# Fitting a nanobody to a Variovorax acetyltransferase

The starting design is a 120-residue nanobody that rests its three CDR loops and part of its framework against a largely hydrophobic face of the target, an acetyltransferase from an unclassified Variovorax (possibly just one domain of it).

Target: MPMDYLRKIEKADFPLRVEEANDINNVVVLKAAGFVEAEMENVPSSDPAERFEVAVVRRITPLGRAALERLNRDASPTGH

Starting design: QVQLQESGGGLVQPGGSLRLSCAASGSSISSDFVGWYRQAPGKQREQVATILPDGSTFYADSVKGRFTISRDNAKNTVYLQMNSLKPEDTAVYYCNAFRPYDAGGLFFSWGQGTQVTVSS

Modelled complex:
């Protein structure tokens, strides 16, 4: 889950190299959302043409930090 | 399930203005992060503007001072006012809404988008 991964890397040392396929998929989603700045290494292939094998997360953006703050604030909603 | 419909794209001259609309149905987006994204041919999709439930806004550096995101909760709609448009703003524009606290955080459902073309 993308937000679970973002929380996992919240206090990591950047740049962060990401090699596990499921984690790379989370980085792609987080990058598309604007929550992280990351570089993807494309491996050329015939079809389907483009694949990402490694991601390097440069930082968590201010928007990403705001999303984490809201997540932490809302993690325990008052209820019965 | 939220359904999102983008509208308001078109052809405009450099320096012109457009207003995009993101109308939601199925449920309220008043508690969601709502964002505008764009994708030009041969480029990755990029975040353009995002508005949070508390009204905070976040913009890509390339659009700061020119674009304004706003929300009308009564109409369940988010707008992107685009001023001082440049040829570099030419792209398909998408909206998306999500809640970070729901089951895994991100909820992305990409529509077909609305084309914005800035050309003289």
């Amino acid at each position: 889950m993308p937000m679970d991964y973002l929380r996992k890397i919240e206090k990591a040392d950047f740049p962060l190299r990401v090699e596990e396929a499921n984690d790379i998929n989370n980085v792609v989603v987080l990058k598309a959302a604007g929550f992280v700045e990351a570089e993807m290494e494309n491996v050329p292939s015939s079809d389907p043409a483009e694949r990402f094998e490694v991601a390097v997360v440069r930082r968590i953006t201010p928007l990403g930090r705001a999303a984490l703050e809201r997540l932490n604030r809302d993690a325990s909603p008052t209820g019965h | 399930q939220v359904q999102l419909q983008e509208s308001g794209g078109g052809l405009v001259q450099p320096g012109g203005s457009l207003r995009l609309s993101c109308a939601a149905s199925g449920s309220s987006i008043s508690s969601d992060f709502v964002g505008w994204y764009r994708q030009a041919p041969g480029k990755q999709r990029e975040q353009v503007a995002t508005i949070l439930p508390d009204g905070s806004t976040f913009y890509a550096d390339s659009v700061k001072g020119r674009f304004t995101i706003s929300r009308d909760n009564a109409k369940n709609t988010v707008y992107l006012q685009m001023n001082s448009l440049k040829p570099e703003d030419t792209a398909v524009y998408y909206c998306n809404a999500f809640r970070p606290y729901d089951a895994g955080g991100l909820f992305f459902s990409w529509g077909q988008g609305t084309q914005v073309t800035v050309s003289s």

Numbering runs sequentially along each chain, not by an antibody scheme, and residues belong to the nanobody unless marked as the target's. CDR1 and CDR2 lie along the target helix carrying Leu63, Ala67 and Arg70. CDR3 reaches the target's Met3, Val29, Phe35 and Leu71.

All structures and binding changes here are computed, and none has been confirmed by measurement. Each variant is built on and compared with the best design so far, called the reference.

## CDR3 and CDR1

Pro100 rests on target Met3, and Tyr101 on target Leu71. Is Pro100Lys with Tyr101Phe predicted to bind more tightly or more loosely?

Result: Far more loosely, with no reliable pose. A charge in place of rigid proline may suit this greasy patch poorly, but the two mutations cannot be separated.

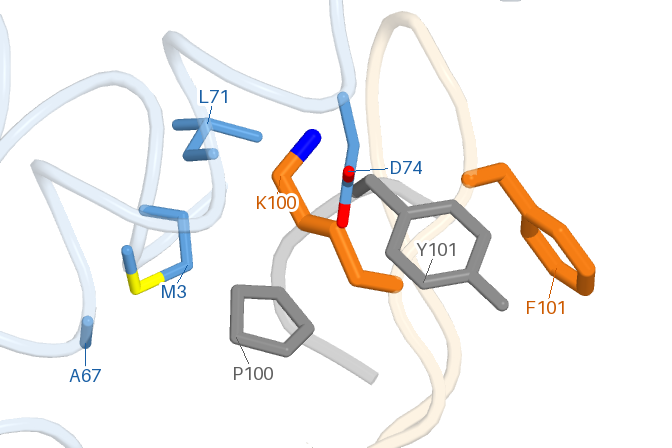
Pro100Lys and Tyr101Phe near target Met3 and Leu71, with old side chains gray, new ones orange and target residues blue. These views use one predicted model apiece and draw its polar contacts as dashes; the discussion ignores those that don't recur across predictions.

Phe33 lies against target Phe35, Ala67 and Arg70, while Gly104 grazes the target's N-terminus. Phe33Asn with Gly104Ile: gain, loss or wash?

Result: A large predicted loss, and the model cannot place the binder confidently. Losing the ring's nonpolar surface or the glycine's flexibility could each be responsible.

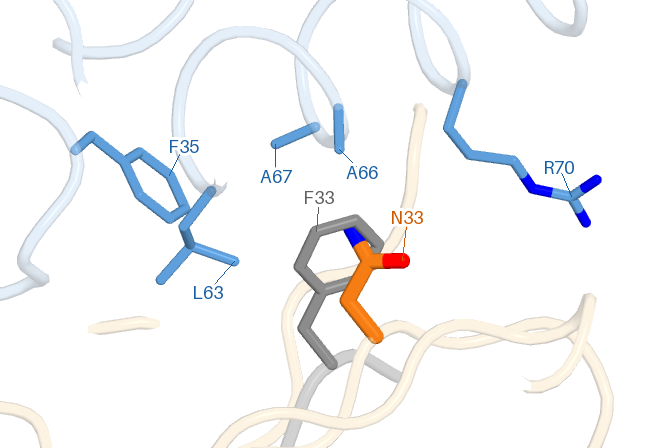
Phe33Asn beside target Phe35, Ala67 and Arg70.

Phe33 has those same partners, and Phe108 has no lasting target contact. What does Phe33Trp with Phe108Ile do to the interaction?

Result: It is predicted to loosen it. Trp33 meets target Phe35, Leu63 and Ala67, while Ile108 stays clear. The pose shifts and Pro53 leaves target Arg70. The indole may be too bulky, though Ile108 could contribute.

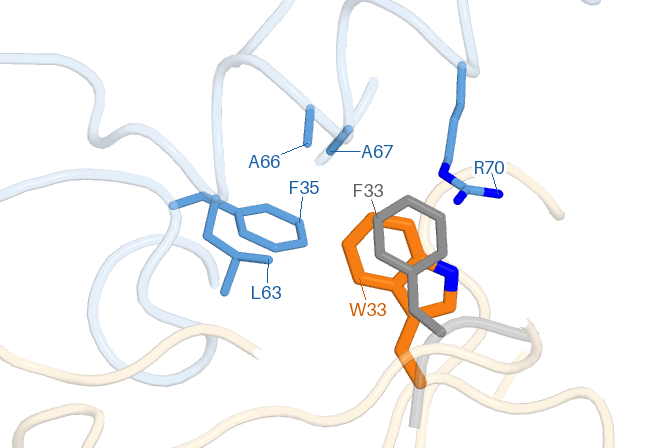
Phe33Trp among target Phe35, Leu63, Ala67 and Arg70.

Is binding enhanced by Phe33Tyr alone, which adds a hydroxyl to the ring facing target Phe35, Ala67 and Arg70?

Result: Yes, predicted binding improves, and this becomes the reference. Tyr33 sits against target Phe35, Leu63 and Ala67. Pro53 leaves target Arg70, but Phe98 gains target Ala33, and Tyr101 gains target Met3 and a hydrogen bond to the target's Ala67 backbone. Tyrosine probably preserves the ring's fit while letting CDR3 settle closer.

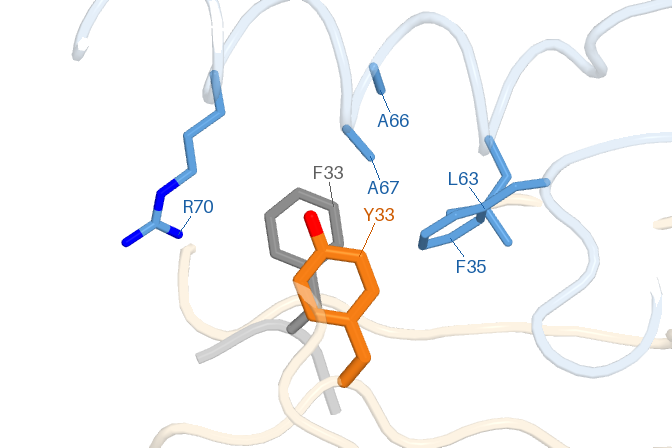
Phe33Tyr among target Phe35, Leu63, Ala67 and Arg70.

## CDR2 at the target's Pro62 and Leu63

Phe58 covers target Pro62, Leu63 and Ala66, and Ala103 brushes target Met1. Does Phe58Gln with Ala103Met bind more tightly or more loosely?

Result: Much more loosely, by prediction. Gln58 loses target Ala66, and Met103 still only brushes target Met1. The pose shifts, and although CDR3 finds some new contacts, Leu106 leaves target Pro2 and Val29. Exposing the patch under Phe58 is a plausible cause.

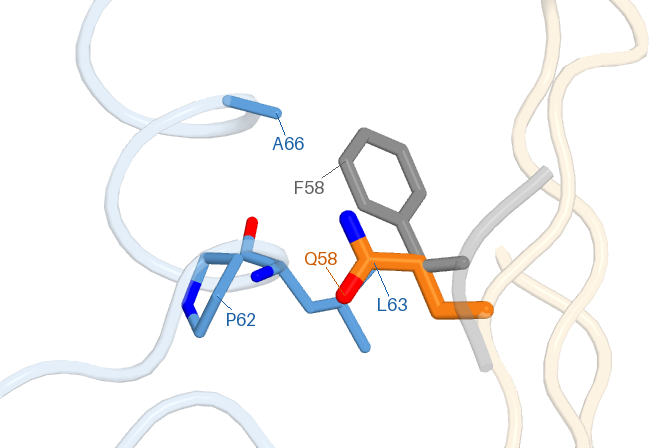
Phe58Gln next to target Pro62, Leu63 and Ala66.

Now take Phe58Gln by itself, replacing the ring over target Pro62, Leu63 and Ala66. Gain, loss or wash?

Result: A large computed loss. Gln58 keeps only target Leu63, and Tyr101 loses target Met3. In this setting, glutamine apparently cannot replace the ring's broad nonpolar surface.

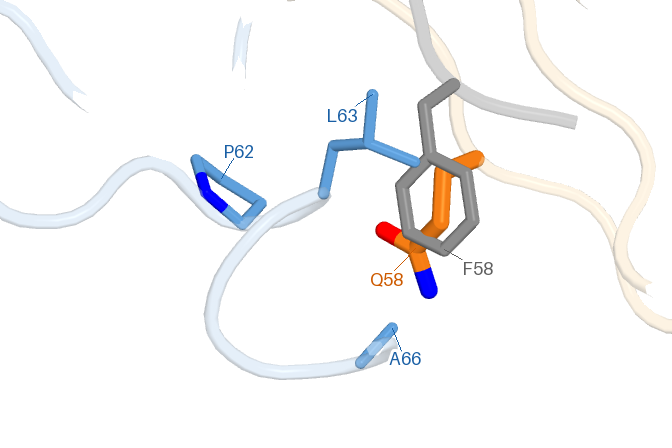
Phe58Gln alone, with target Pro62, Leu63 and Ala66.

## The hydrophobic face around the target's Phe35

Tyr33 and Phe98 both touch target Phe35, Leu106 touches target Pro2 and Val29, and Pro53 has no steady partner. What do Tyr33Phe, Pro53Ser, Phe98Ile and Leu106Ile do together?

Result: They sharply loosen the predicted interaction, leaving no trustworthy pose. Phe33 was compatible with the starting pose, so the other mutations probably contribute.

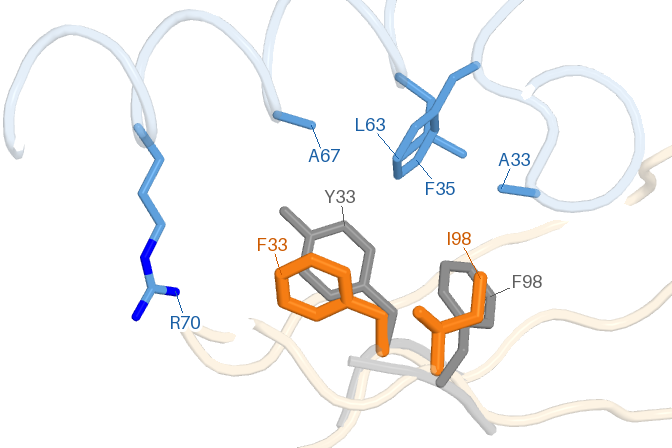
Tyr33Phe and Phe98Ile around target Ala33, Phe35 and Leu63.

Tyr33, Phe98 and Pro100 surround target Phe35, and Tyr101 spans target Met3, Ala67 and Leu71. Is binding enhanced by Tyr33Ala, Phe98Tyr, Pro100Trp and Tyr101Trp?

Result: No, it is predicted to fall steeply. In a shifted pose, Ala33 has no steady contact, Tyr98 keeps target Phe35, Trp100 moves to target Ala67 and Arg70, and Trp101 hardly reaches target Leu71. Extra bulk in CDR3 seems not to replace the ring at 33.

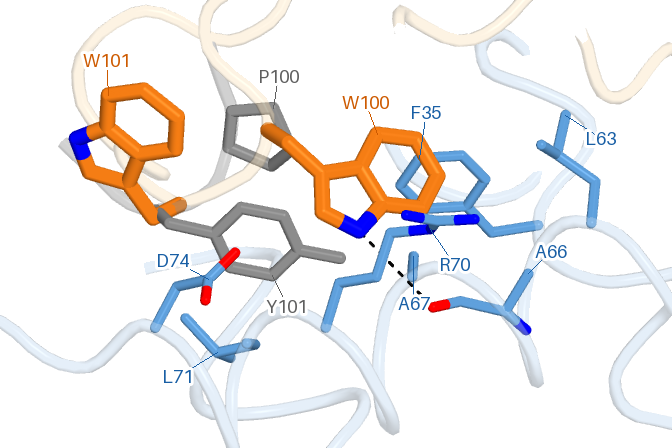
Pro100Trp and Tyr101Trp near target Ala67, Arg70 and Leu71.

Phe58 covers target Pro62, Leu63 and Ala66, and Phe98 meets target Ala33 and Phe35. Does Phe58Trp with Phe98Met bind more tightly or more loosely?

Result: Far more loosely in the model, which finds no dependable pose. Both replacements are hydrophobic, suggesting that shape matters too at one or both sites.

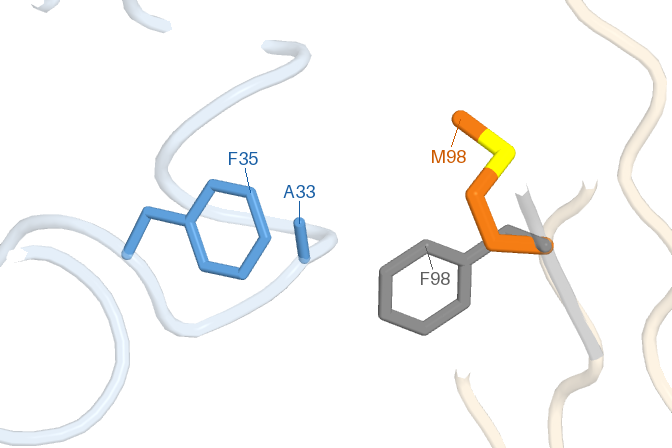
Phe98Met beside target Ala33 and Phe35.

Pro100 touches target Met3 and Phe35. Tyr101 touches target Met3 and Leu71 and hydrogen-bonds to the target's Ala67 backbone. Pro100Tyr with Tyr101Trp: gain, loss or wash?

Result: A large predicted loss. Tyr100 reaches target Met3 and Leu71 and hydrogen-bonds to target Asp74, but Trp101 has no stable contact. The new bond apparently does not repay what is given up.

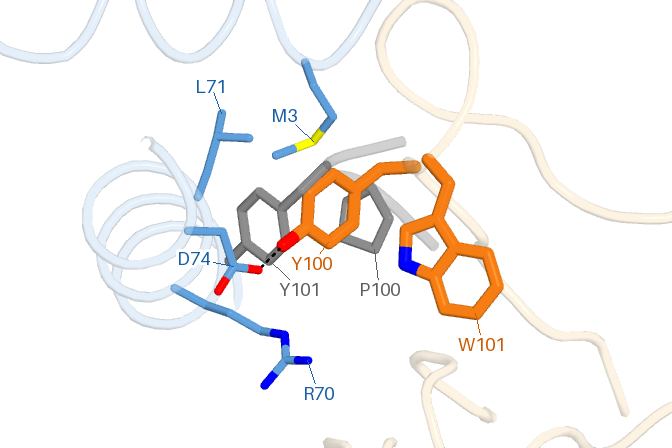
Pro100Tyr and Tyr101Trp near target Met3, Leu71 and Asp74.

Tyr33 nestles against target Phe35, Leu63 and Ala67. What does Tyr33Leu do to the interaction?

Result: It greatly weakens predicted binding. Leu33 only skims those residues and target Arg70. The pose shifts, adding some framework contacts but pulling Pro100 off target Met3 and Phe35. This single mutation suggests that the site needs a ring's reach and flatness as well as hydrophobicity.

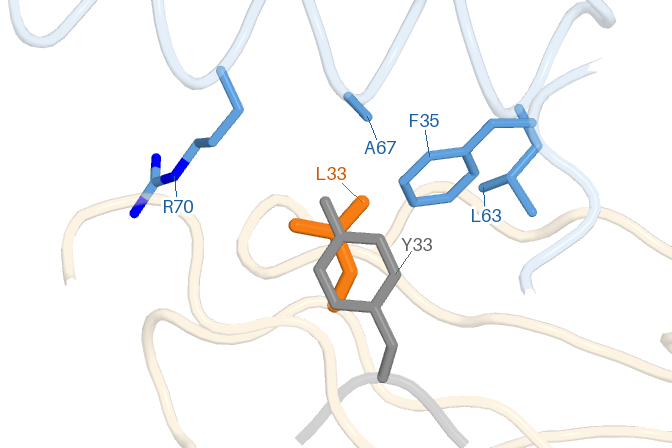
Tyr33Leu facing target Phe35, Leu63 and Ala67.

Thr50 rests on target Leu63. Is binding enhanced by Thr50Leu?

Result: No, computed binding is much diminished. The nanobody takes a different pose, with Leu50 on target Ala33 and Phe35. The earlier arrangement probably lacks room for the larger side chain.

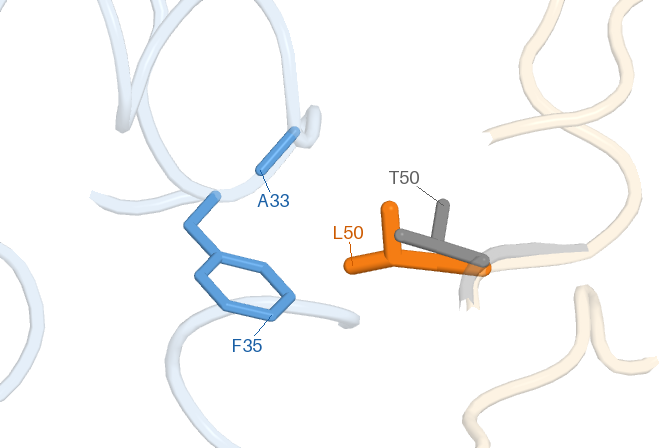
Thr50Leu with target Ala33 and Phe35.

Leu52 grazes target Leu63. Tyr101 lies on target Met3 and Leu71, Leu106 on target Pro2 and Val29, and Phe108 on target Ala32 and Ala33. Do Leu52Arg, Tyr101Asp, Leu106Arg and Phe108Val make binding tighter or looser?

Result: Far looser, by prediction, and no convincing pose emerges. Charges are probably costly against these nonpolar partners, though no single mutation can be blamed.

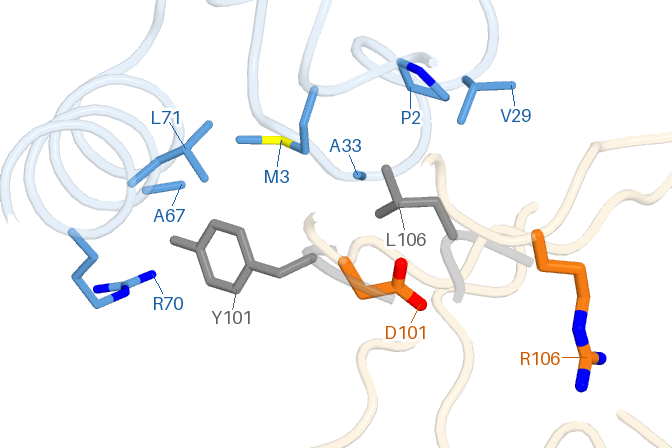
Tyr101Asp and Leu106Arg near target Pro2, Met3, Val29 and Leu71.

Phe58 lies over target Pro62, Leu63 and Ala66, and Phe98 against target Ala33 and Phe35. Phe58Val with Phe98Ala: gain, loss or wash?

Result: A large modelled loss. Val58 retains only target Pro62, Ala98 scarcely meets target Phe35, and Tyr101 loses its contacts as the pose shifts. Shrinking both rings likely leaves the interface underfilled.

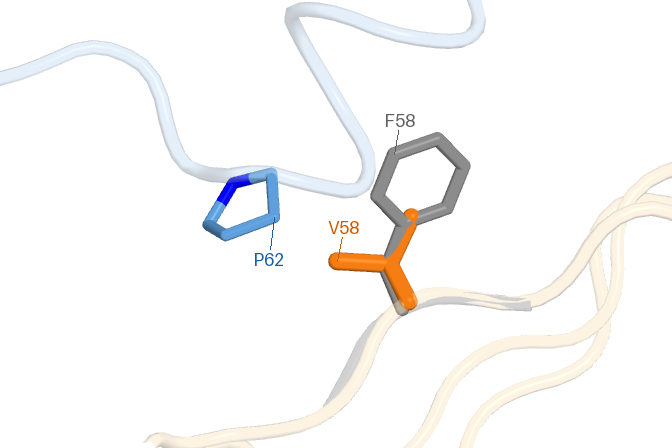
Phe58Val next to target Pro62.

## CDR2 and the neighbouring loops

Leu52 makes glancing contact with target Leu63, which Phe58 covers along with target Pro62 and Ala66. What does Leu52Gly with Phe58Gln do to the interaction?

Result: It tightens the predicted interaction, and the pair enters the reference. Gly52 still only grazes target Leu63, but the pose shifts and Gln58 meets target Gly34, Thr61 and Leu63. Tyr37 and Thr50 gain hydrogen bonds to the target backbone at Ala32 and Ala33 respectively, while Phe98 leaves target Phe35.

Phe58Gln alone fared far worse on the same reference, so Gly52 changes its effect, perhaps by giving CDR2 room or flexibility to reseat. Leu52Gly is untested alone.

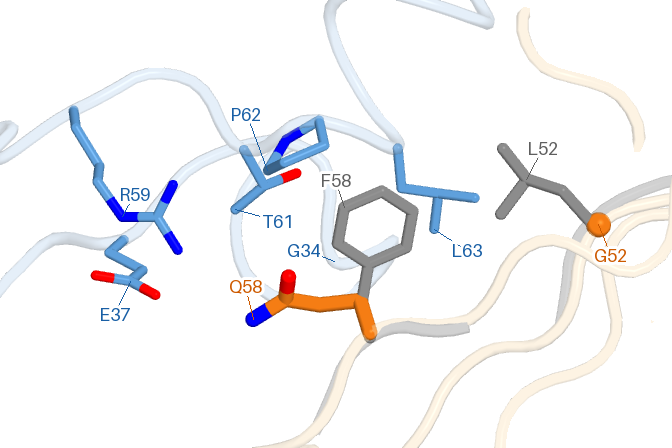
Leu52Gly and Phe58Gln near target Gly34, Thr61 and Leu63.

Ser28 has no steady contact, Ser56 and Thr57 skim target Leu63, and Ala103 now skims target Val29 and Ala33. Is binding enhanced by Ser28Thr, Ser56Asn, Thr57Asp and Ala103Met?

Result: Yes, predicted binding is enhanced, and all four are carried forward. Met103 settles on target Pro2, Met3 and Val29, while the other three make little or no contact. Pro53 regains target Arg70, and Leu106 gains target Ala33. Methionine's flexible nonpolar chain may fill a patch it missed in the earlier pose, but its share is not isolated.

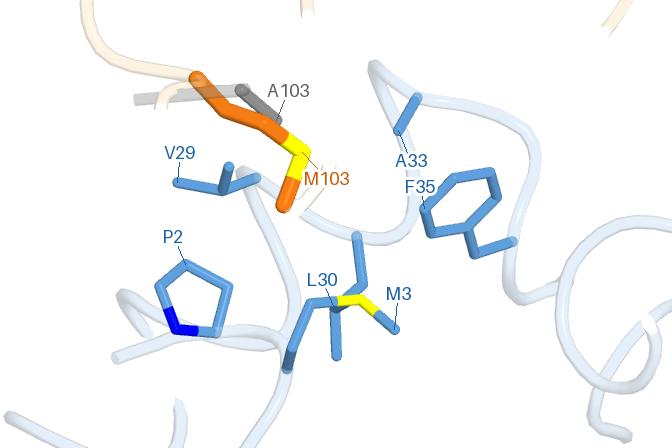
Ala103Met among target Pro2, Met3 and Val29.

Tyr33 sits on target Phe35, Leu63 and Ala67, and Thr50 hydrogen-bonds to the target's Ala33 backbone. Asp54 forms salt bridges with target Arg70 and Arg73, and Gln58 meets target Gly34, Thr61 and Leu63. Do Tyr33Arg, Thr50Ser, Asp54Glu and Gln58Asn make binding tighter or looser?

Result: Much looser in the prediction, with no credible pose. Arginine in a nonpolar site near target Arg70 is the likeliest problem, although the three milder swaps also alter contacting side chains.

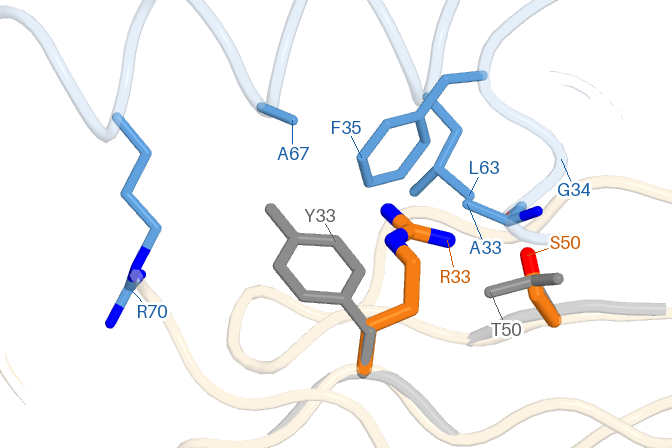
Tyr33Arg and Thr50Ser near target Ala33, Phe35, Leu63 and Arg70.

Tyr101 now only brushes target Met1, and Asp102 has no regular partner. Tyr101His with Asp102Asn: gain, loss or wash?

Result: A predicted wash, so the reference stays. His101 also brushes target Met1, and Asn102 remains free. Phe107 gains target Val28, while Pro53 and Pro100 lose target Arg70 and Leu71 respectively. The mutated positions probably contribute little in this pose.

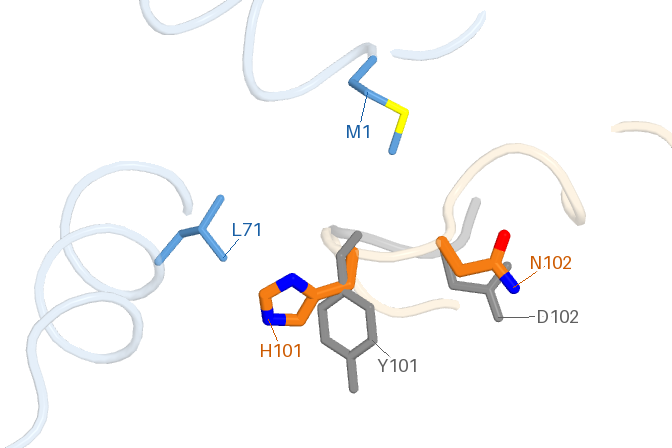
Tyr101His and Asp102Asn with target Met1 and Leu71.

## The resulting complex

The best design carries Ser28Thr, Phe33Tyr, Leu52Gly, Ser56Asn, Thr57Asp, Phe58Gln and Ala103Met. It is predicted to bind far better than the start, with a confidently modelled interface.

Final design: QVQLQESGGGLVQPGGSLRLSCAASGSTISSDYVGWYRQAPGKQREQVATIGPDGNDQYADSVKGRFTISRDNAKNTVYLQMNSLKPEDTAVYYCNAFRPYDMGGLFFSWGQGTQVTVSS

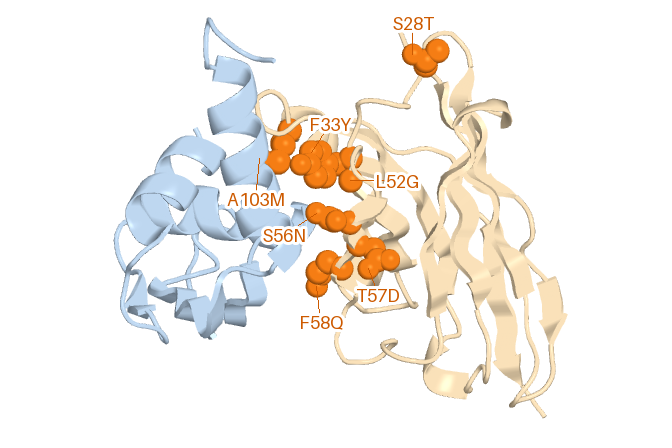
The whole final complex, with the target pale blue, the binder pale orange and side chains that differ from the start as orange spheres.

## What this target wants

The predictions favor an aromatic ring at position 33, preferably tyrosine, against target Phe35, Leu63 and Ala67. They favor compact Thr50, which joins Tyr37 in hydrogen-bonding to the target backbone, and Gln58 when it is paired with Gly52. With Leu52 present, Phe58 is preferred.

The favored CDR3 is nonpolar where it meets the target. Phe98 and Leu106 cover target Ala33, Pro100 covers target Met3 and Leu71, and Met103 and Phe107 meet target Val29. Acidic Asp54 complements target Arg70 and Arg73. These roles rest on modelled contacts rather than single mutations. Asp61 and Lys64 lie near like charges, target Glu37 and Arg59 respectively, and remain untested.

The predictions argue against losing the ring at 33, putting leucine at 50 or using Gln58 without Gly52. Less directly, they discourage tryptophan at the contact sites tried and charges on the nonpolar face.